# Mutating a minibinder against a GLPGLI family protein

The binder covers two exposed strand edges, and the loops around them, on a GLPGLI family protein from Cytophagales. This surface offers backbone hydrogen bonds, nonpolar side chains and scattered charges.

Target sequence: MKKLLPIVMLLFAAPDIFAQASGQINYEIVHKIDQSRLRFMVNGEEVKQGDPNFPTDVPDTRTIGQKVTFAGNFVRENRDEENMMKRVIMQPGGIPQTADAGRPFEEYAVTDMAGQKIVTFVTVGAGNNAQTYKYEAPITPAGGWQLTQQTKKIAGYSCRKAVVNYRNEPYAVWFTTELPLRYSPVPALTPEKGAVLLIEGSREQYRATKVQTGKVDAKTVMPDVQAETVSEAQLKDIRQKAMADFHQKMGPGGGGI

Starting binder, 90 residues: MLKLEIEFDQNGKKLKLILEADEKSGRVTSATLEDEDGNIFFQVNLDEDNDEFALSIDDFFFDPDSIPSEEFFRWALRYLARLLRRRRRR

Structure prediction before any mutation:
């Protein structure tokens, strides 16, 4: 015999809560490289561990900084660092250098915390010729959240640990309700309430290094821009065309696919 | 010619970064990223007058198990340079 517990719904005046919150969160994102999946061949012959030519300095992690800004019901993630093209400059007999080459397009994503959706904005071109496109998708959180009694202070905030199955493994998700947010840097790992400040998987980590509350111009989070609504497939094609146009401008040896 | 191939997995597919260099001059002559099906994600050819190129390596590595981006490519070029130095001493 199953007894159904009544669901008690509390009605809140949600808009005023988010209208008073503003600030920034800095995340550090670490991805672990599995070096055991690397094979090295020199002139068709495999270089095995123990060979004098076997590399001893293979990178074992990749670290990315990410900053989000929040105001009202919105959180903005700029993707400009991810879209920065790199210029590789070969030097005879030396170590090649890299430098920023510019962006083929501008991109940011805005999380609507009240609506539980993400709007992605892509702008191609510049000045009076700029065209902005948007794609909107719902946030679909992973199920099977297992709240634990473990607590930890992260970036100055009291966080509680949950365990969530994600990508076929248990992830640790640490979130705080001391910020008036409903946000995760990994949308599938968005809690029912609170801001995620630490995510730990076997091969990746998202960690809040700084949380700074204070006034943020709402226009920097959700600008009033005219944008054409497109599908996800159309947005992918728009990015690819902008990349191709950028490669055309880079001169000899640039890109070219 | 010296050919360095680095094979790795991404999204259940094998990828190969192929770097070629002229042993006499020490110049890198080509860089190619391809998968096991023969799809080419980028390919550049270089010469004495054409020694720069631009790429976005991050567009190829979205999986958490992925080999990283710019740092990995720069490391691969350093590894090739070390191999070149050893062979040119011969």
């Amino acid at each position: 015999m199953k007894k159904l517990l009544p669901i008690v719904m509390l009605l809140f005046a949600a808009p005023d809560i988010f209208a008073q919150a503003s600030g920034q969160i800095n995340y550090e994102i670490v991805h672990k490289i599995d070096q055991s999946r690397l094979r090295f061949m020199v002139n068709g012959e495999e270089v095995k561990q123990g060979d004098p030519n076997f590399p001893t300095d293979v990178p074992d992690t990749r670290t990315i900084g990410q900053k989000v800004t929040f105001a009202g019901n919105f959180v903005r993630e700029n993707r400009d660092e991810e879209n920065m093209m790199k210029r590789v400059i070969m030097q005879p007999g030396g170590i090649p250098q890299t430098a920023d080459a510019g962006r083929p397009f501008e991109e940011y994503a805005v999380t609507d915390m009240a609506g539980q959706k993400i709007v992605t904005f892509v702008t191609v071109g510049a000045g009076n010729n700029a065209q902005t496109y948007k794609y909107e998708a719902p946030i679909t959180p992973a199920g099977g959240w297992q709240l634990t009694q473990q607590t930890k202070k992260i970036a100055g905030y009291s966080c509680r640990k949950a365990v969530v199955n994600y990508r076929n493994e248990p992830y640790a998700v640490w979130f705080t309700t001391e910020l008036p947010l409903r946000y995760s840097p990994v949308p599938a790992l968005t809690p029912e309430k609170g801001a995620v400040l630490l995510i730990e998987g076997s091969r990746e980590q998202y960690r809040a290094t700084k949380v700074q509350t204070g006034k943020v111009d709402a226009k920097t989070v959700m600008p009033d821009v005219q944008a054409e609504t497109v599908s996800e497939a159309q947005l992918k094609d728009i990015r690819q065309k902008a990349m191709a146009d950028f490669h055309q401008k880079m001169g000899p040896g640039g890109g070219g696919i | 010619m010296l050919k360095l191939e680095i094979e790795f997995d991404q999204n259940g597919k094998k990828l190969k970064l192929i770097l070629e260099a002229d042993e006499k001059s020490g110049r890198v002559t080509s860089a190619t990223l391809e998968d096991e099906d023969g799809n080419i994600f980028f390919q550049v050819n270089l010469d004495e007058d054409n020694d720069e190129f631009a790429l976005s390596i991050d567009d190829f590595f979205f999986d958490p198990d992925s080999i990283p981006s710019e740092e990995f490519f720069r490391w691969a070029l350093r590894y090739l340079a070390r191999l070149l130095r050893r062979r040119r001493r011969r």

Initially, the binder's first strand pairs with target Arg39, Met41 and Asn43, while its fifth strand and the preceding loop pair with target Lys86, Val88 and Met90. Its helix reaches target Phe40, Pro55 to Pro59, and Ile95 to Thr98.

Every structure, gain, loss and neutral result here is computed rather than measured. Each mutant is built on, and compared with, the best design so far, called the working design.

## 1. E7R + F72Y

Predicted binding is unchanged with E7R + F72Y. On the binder's first strand, Glu7 forms a salt bridge with target Arg39. Arginine gives that up and rests against target Met41, but keeps the backbone hydrogen bond, which may be why the charge reversal is tolerated. In the helix, binder Tyr72 only grazes target Leu38, where phenylalanine packs.

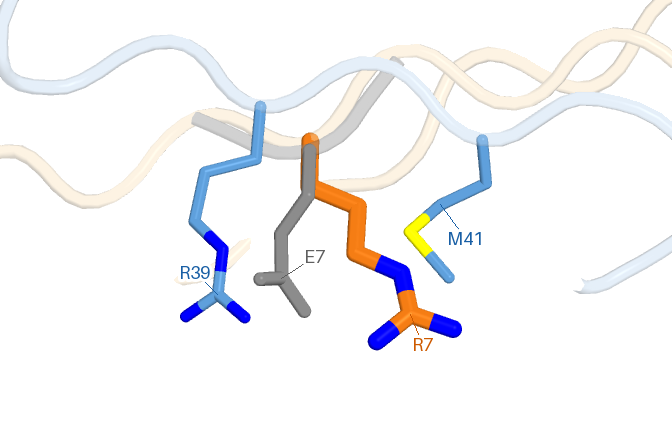
E7R beside target Arg39 and Met41, with the old side chain gray, the new one orange and target residues blue. These views use one predicted model apiece and draw its polar contacts as dashes; the text follows the consensus of the predictions, so the two can differ.

## 2. E52M + D58N

E52M + D58N ranks level with the working design. Binder Glu52, on the fifth strand, loses its salt bridge to target Arg87 and its packing against Ile89, and methionine makes little contact in return. Binder loop position 58 trades a salt bridge with target Arg62 for contact with target Glu82. Neither charge pair appears essential, and even some lost backbone pairing nearby brings no net penalty.

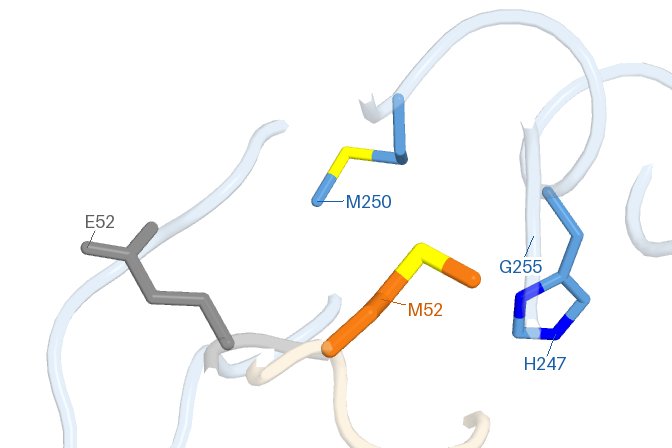
E52M with target His247, Met250 and Gly255, the old binder laid onto the new pose.

## 3. D59N + S66D

The loop mutations D59N + S66D leave predicted binding where it is. Binder Asp59 and Ser66 only brush target Met243 and Ile33, respectively, and their replacements find no lasting partner. There is probably little to lose in either side chain.

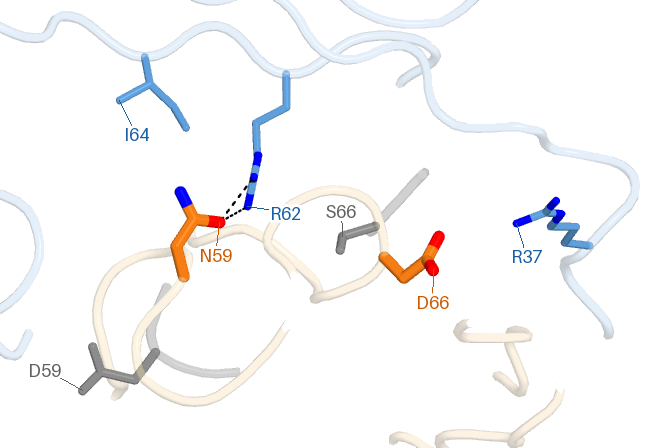
D59N + S66D with target Arg37, Arg62 and Ile64, the old binder superimposed on the new pose.

## 4. E7A + L46M + L77K

E7A + L46M + L77K is predicted to weaken binding and is set aside. Binder Ala7 keeps its backbone bond to target Arg39 without the salt bridge. Binder Leu46, on the fourth strand, and Leu77, in the helix, both lie against target Met90, with Leu77 also reaching target Pro96. Neither replacement holds these contacts. The pose shifts, and binder Asp51 loses its backbone pairing with target Met90.

L77K is the likeliest cause, since it puts a charge against a nonpolar patch, and mutant 1 loses both the Glu7 salt bridge and the Leu46 contact without penalty. This remains an inference, because the three mutations come together.

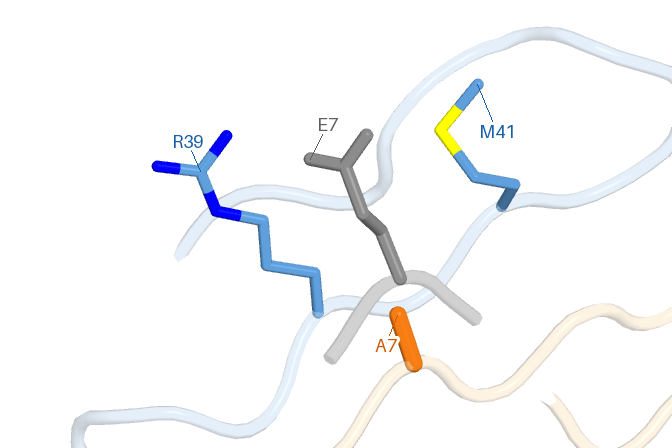
E7A beside target Arg39 and Met41.

## 5. N45L + P64W + R82M

N45L + P64W + R82M comes out even in the prediction. Binder strand position 45 skims target Gly253 before and after. In the binder's loop, Pro64 touches target Arg167, whereas the much larger tryptophan settles on nothing. Met82 in the binder's helix cannot keep arginine's salt bridge to target Asp57. New contacts elsewhere, including a backbone bond from binder Asp9 to target Arg37, may offset these losses.

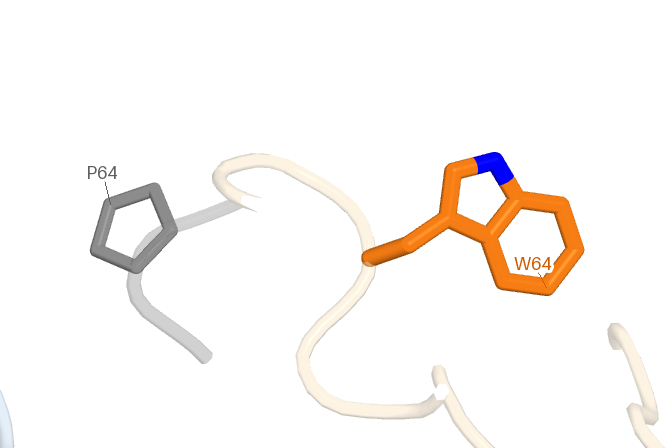
P64W, with the old binder laid onto the new pose and no target residue near enough to draw.

## 6. E7Q + F41L + D58Q

The ranking holds steady with E7Q + F41L + D58Q. Binder Gln7 retains the backbone bond to target Arg39, again suggesting that the charge is dispensable. Binder Gln58 lies against target Phe105 instead of pairing with target Arg62. On the binder's fourth strand, replacing Phe41 removes only a faint contact with target Ile257.

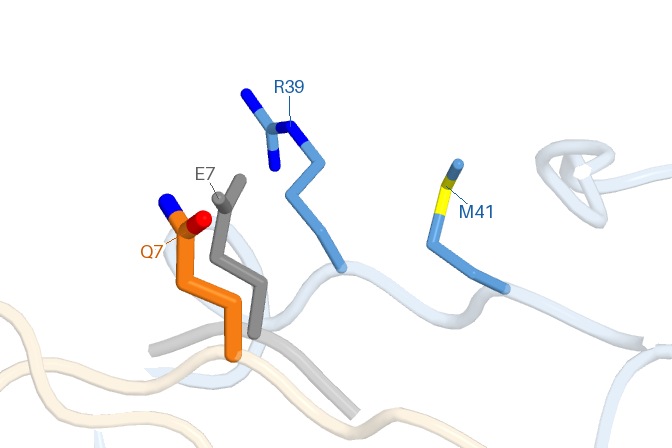
E7Q beside target Arg39 and Met41.

## 7. D9F + D59E

D9F + D59E neither improves nor reduces predicted binding. Position 9 on the binder's first strand leans on target Arg37 as either aspartate or phenylalanine, so the ring finds no new partner, while neighbouring binder Phe8 loses its packing against target Leu38. Binder Glu59, though longer than aspartate, stays at the fringe of target Gln240 and Met243.

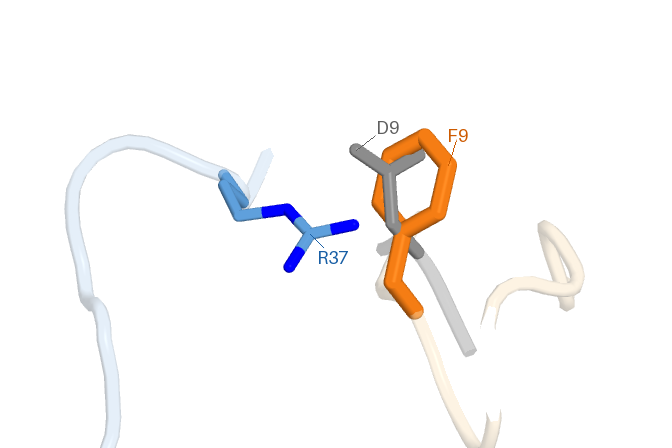
D9F beside target Arg37.

## 8. F8Y + D9N

F8Y + D9N ranks about the same as the working design. Binder Tyr8 keeps the contact with target Leu38 and adds target Arg37, with which binder Asn9 now forms a backbone bond. Aspartate makes that bond in mutant 5, so it does not require asparagine. Binder Ile67 meanwhile loses its packing against target Leu38, perhaps cancelling any benefit.

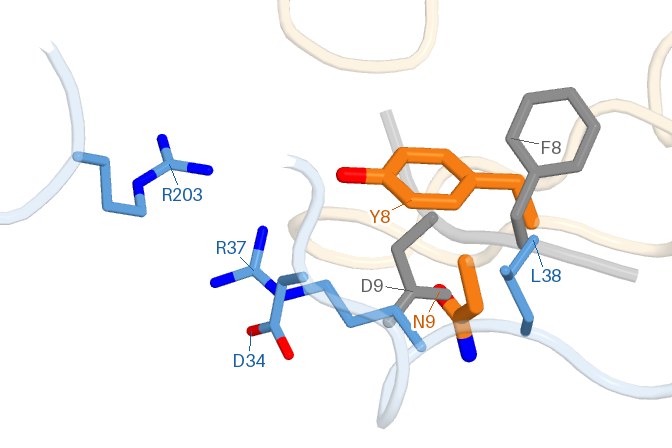
F8Y + D9N among target Asp34, Arg37, Leu38 and Arg203.

## 9. F42V + R82M

With F42V + R82M, predicted binding is unchanged. Shortening binder Phe42 on the fourth strand removes a marginal contact with target Ile257. Binder Met82 again forfeits the salt bridge to target Asp57, supporting the idea that this pair contributes little. The starting sequence is still the working design.

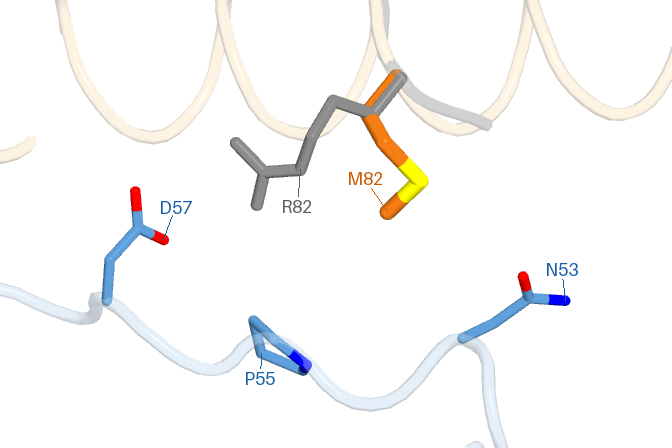
R82M near target Asn53, Pro55 and Asp57.

## 10. P68F + W75M + A81Q

P68F + W75M + A81Q ranks higher and becomes the working design. In the binder's helix, Trp75 sits against target Phe40, Pro55, Asp57, Val58 and Pro59, and hydrogen bonds to Asp57. Methionine keeps this packing except at Pro55 and gives up the hydrogen bonding. In the binder's loop, Pro68 rests on target Ile33 and Arg62, while Phe68 only grazes the latter. Binder helix position 81 stays peripheral, near target Gly94.

Elsewhere, binder Glu71 gains contact with target Pro59, and binder Ser66 and Arg74 gain hydrogen bonds to target Arg62 and Thr98, respectively. Some contacts farther along the helix disappear. A flexible methionine may let the helix settle better, or removing proline may free the loop, but no single mutation can be credited.

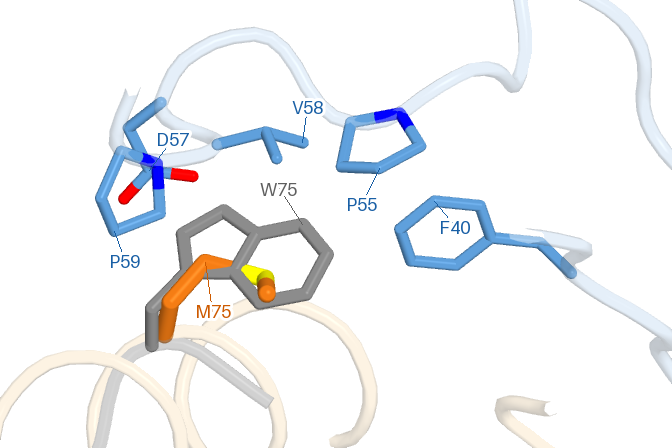
W75M among target Phe40, Pro55, Asp57, Val58 and Pro59.

## 11. V44L + R85L + R86L

V44L + R85L + R86L ranks alongside the new working design. Near the end of the binder's helix, Leu86 loses arginine's hydrogen bond to target Asn53, and position 85 has no stable contact either way. Binder strand position 44 loses a glancing contact with target Gly255. The added leucines presumably offer nothing because none packs against the target.

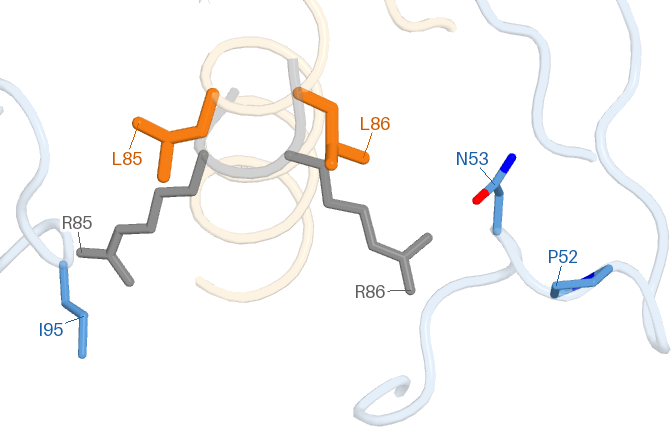
R85L + R86L with target Pro52, Asn53 and Ile95.

## 12. A54G + F61H + E70I

A54G + F61H + E70I has no clear effect on predicted binding. Glycine loosens the contact of binder strand position 54 with target Met250, and histidine at binder loop position 61 loses phenylalanine's packing against target Ile64. In the helix, binder Ile70 rests on target Thr98, replacing glutamate's hydrogen bond there and its salt bridge to target Lys86. The contacts do not explain why these losses are tolerated.

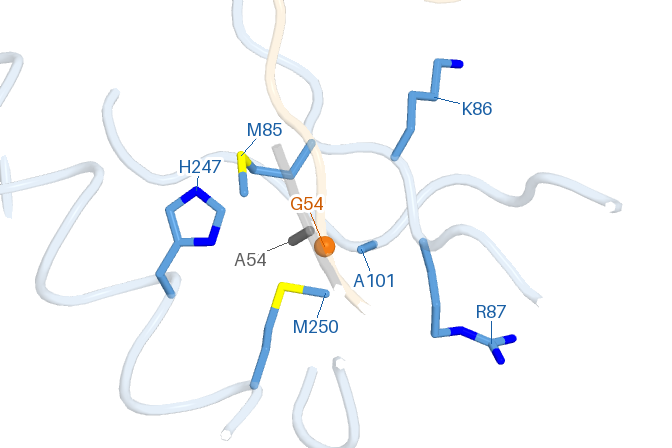
A54G with target Met85, Lys86, Arg87 and Met250.

## 13. K3F + V44Q + L46E

K3F + V44Q + L46E comes out neither ahead nor behind. Binder position 3 holds target Asn43 through its backbone, which phenylalanine does just as lysine does. Binder Gln44 remains marginal, and Glu46 loses leucine's contact with target Met90. The fifth strand rearranges, with binder Phe53 pairing with target Met90 instead of Val88. Tolerance of a charge at position 46 further points to L77K as the trouble in mutant 4.

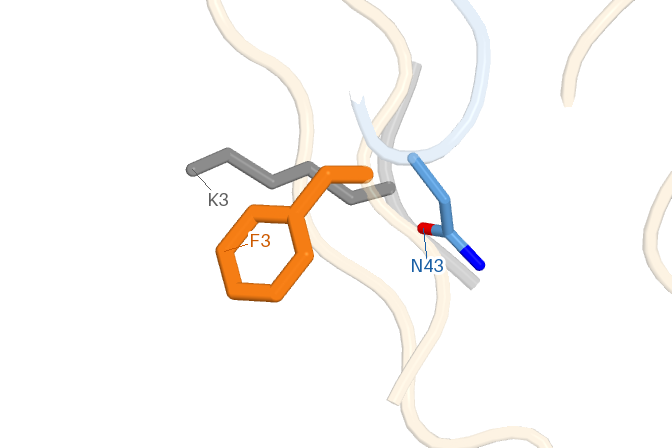
K3F beside target Asn43.

## 14. F62R + R74F

Predicted binding is improved by F62R + R74F, and both mutations are kept. In the binder's loop, Phe62 lies against target Arg79 and Glu82, whereas arginine forms a salt bridge with that glutamate. In the helix, binder Phe74 gives up arginine's hydrogen bond to target Thr98 but packs against both Thr98 and Pro96.

Each change plausibly suits its surroundings, placing a positive charge by an acid and an aromatic ring by a proline, though their effects are not separated. Binder Phe61 also gains contact with target Glu81, while binder Glu70 loses its salt bridge to target Lys86.

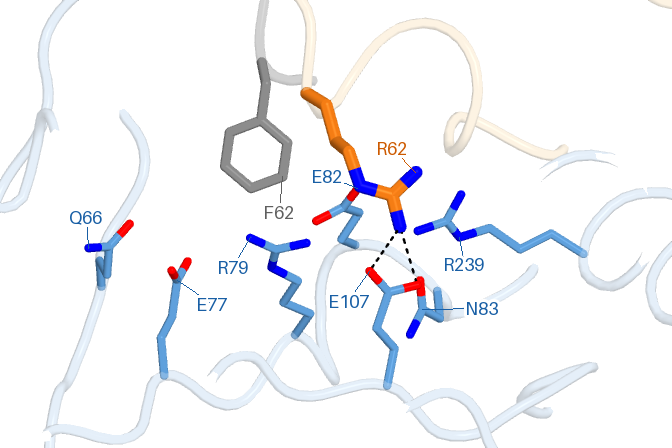
Binder mutation F62R with nearby target residues, including Arg79, Glu82 and Asn83.

## What the predictions favor

The best design overall carries F62R + P68F + R74F + W75M + A81Q. It ranks better than the start, and its interface is predicted with confidence.

Final sequence: MLKLEIEFDQNGKKLKLILEADEKSGRVTSATLEDEDGNIFFQVNLDEDNDEFALSIDDFFRDPDSIFSEEFFFMALRYLQRLLRRRRRR

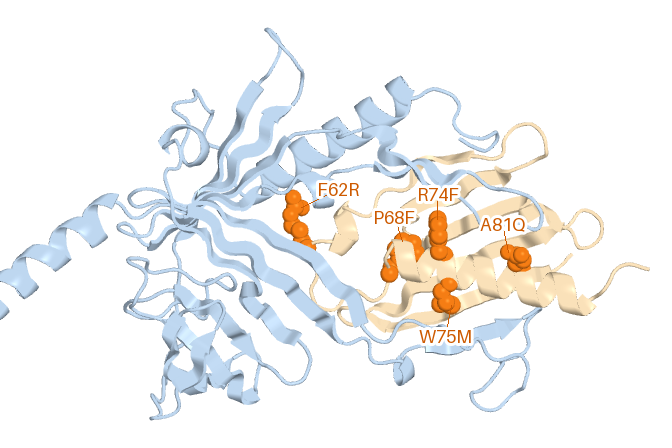
The final complex, with the target pale blue, the binder pale orange and side chains that differ from the start as orange spheres.

The predictions favor a binder that pairs with both strand edges. Binder positions 3, 5, 7 and 9 follow target Asn43 to Arg37, and positions 51, 53 and 55 follow target Met90 to Lys86. These bonds use the backbone, and positions 3, 7 and 9 accept varied side chains.

Along the helix, the favored side chains are largely nonpolar: binder Met75 and Tyr79 against target Phe40 and the loop from Asn53 to Pro59, binder Leu77 against target Met90 and Pro96, and binder Phe74 against target Pro96 and Thr98. In the binder's loop, the best model places arginine at position 62 by target Glu82, and Asp65 by target Arg167 and Arg203. Binder Tyr79 and Asp65 are never mutated, so their roles rest on modelled contacts alone.

The main thing to avoid appears to be a charge at binder position 77, facing the target's nonpolar patch. Adding hydrophobic bulk at the fringe brings no predicted gain, and the starting salt bridges from binder positions 7, 52, 58, 70 and 82 can each be lost in designs that rank no worse.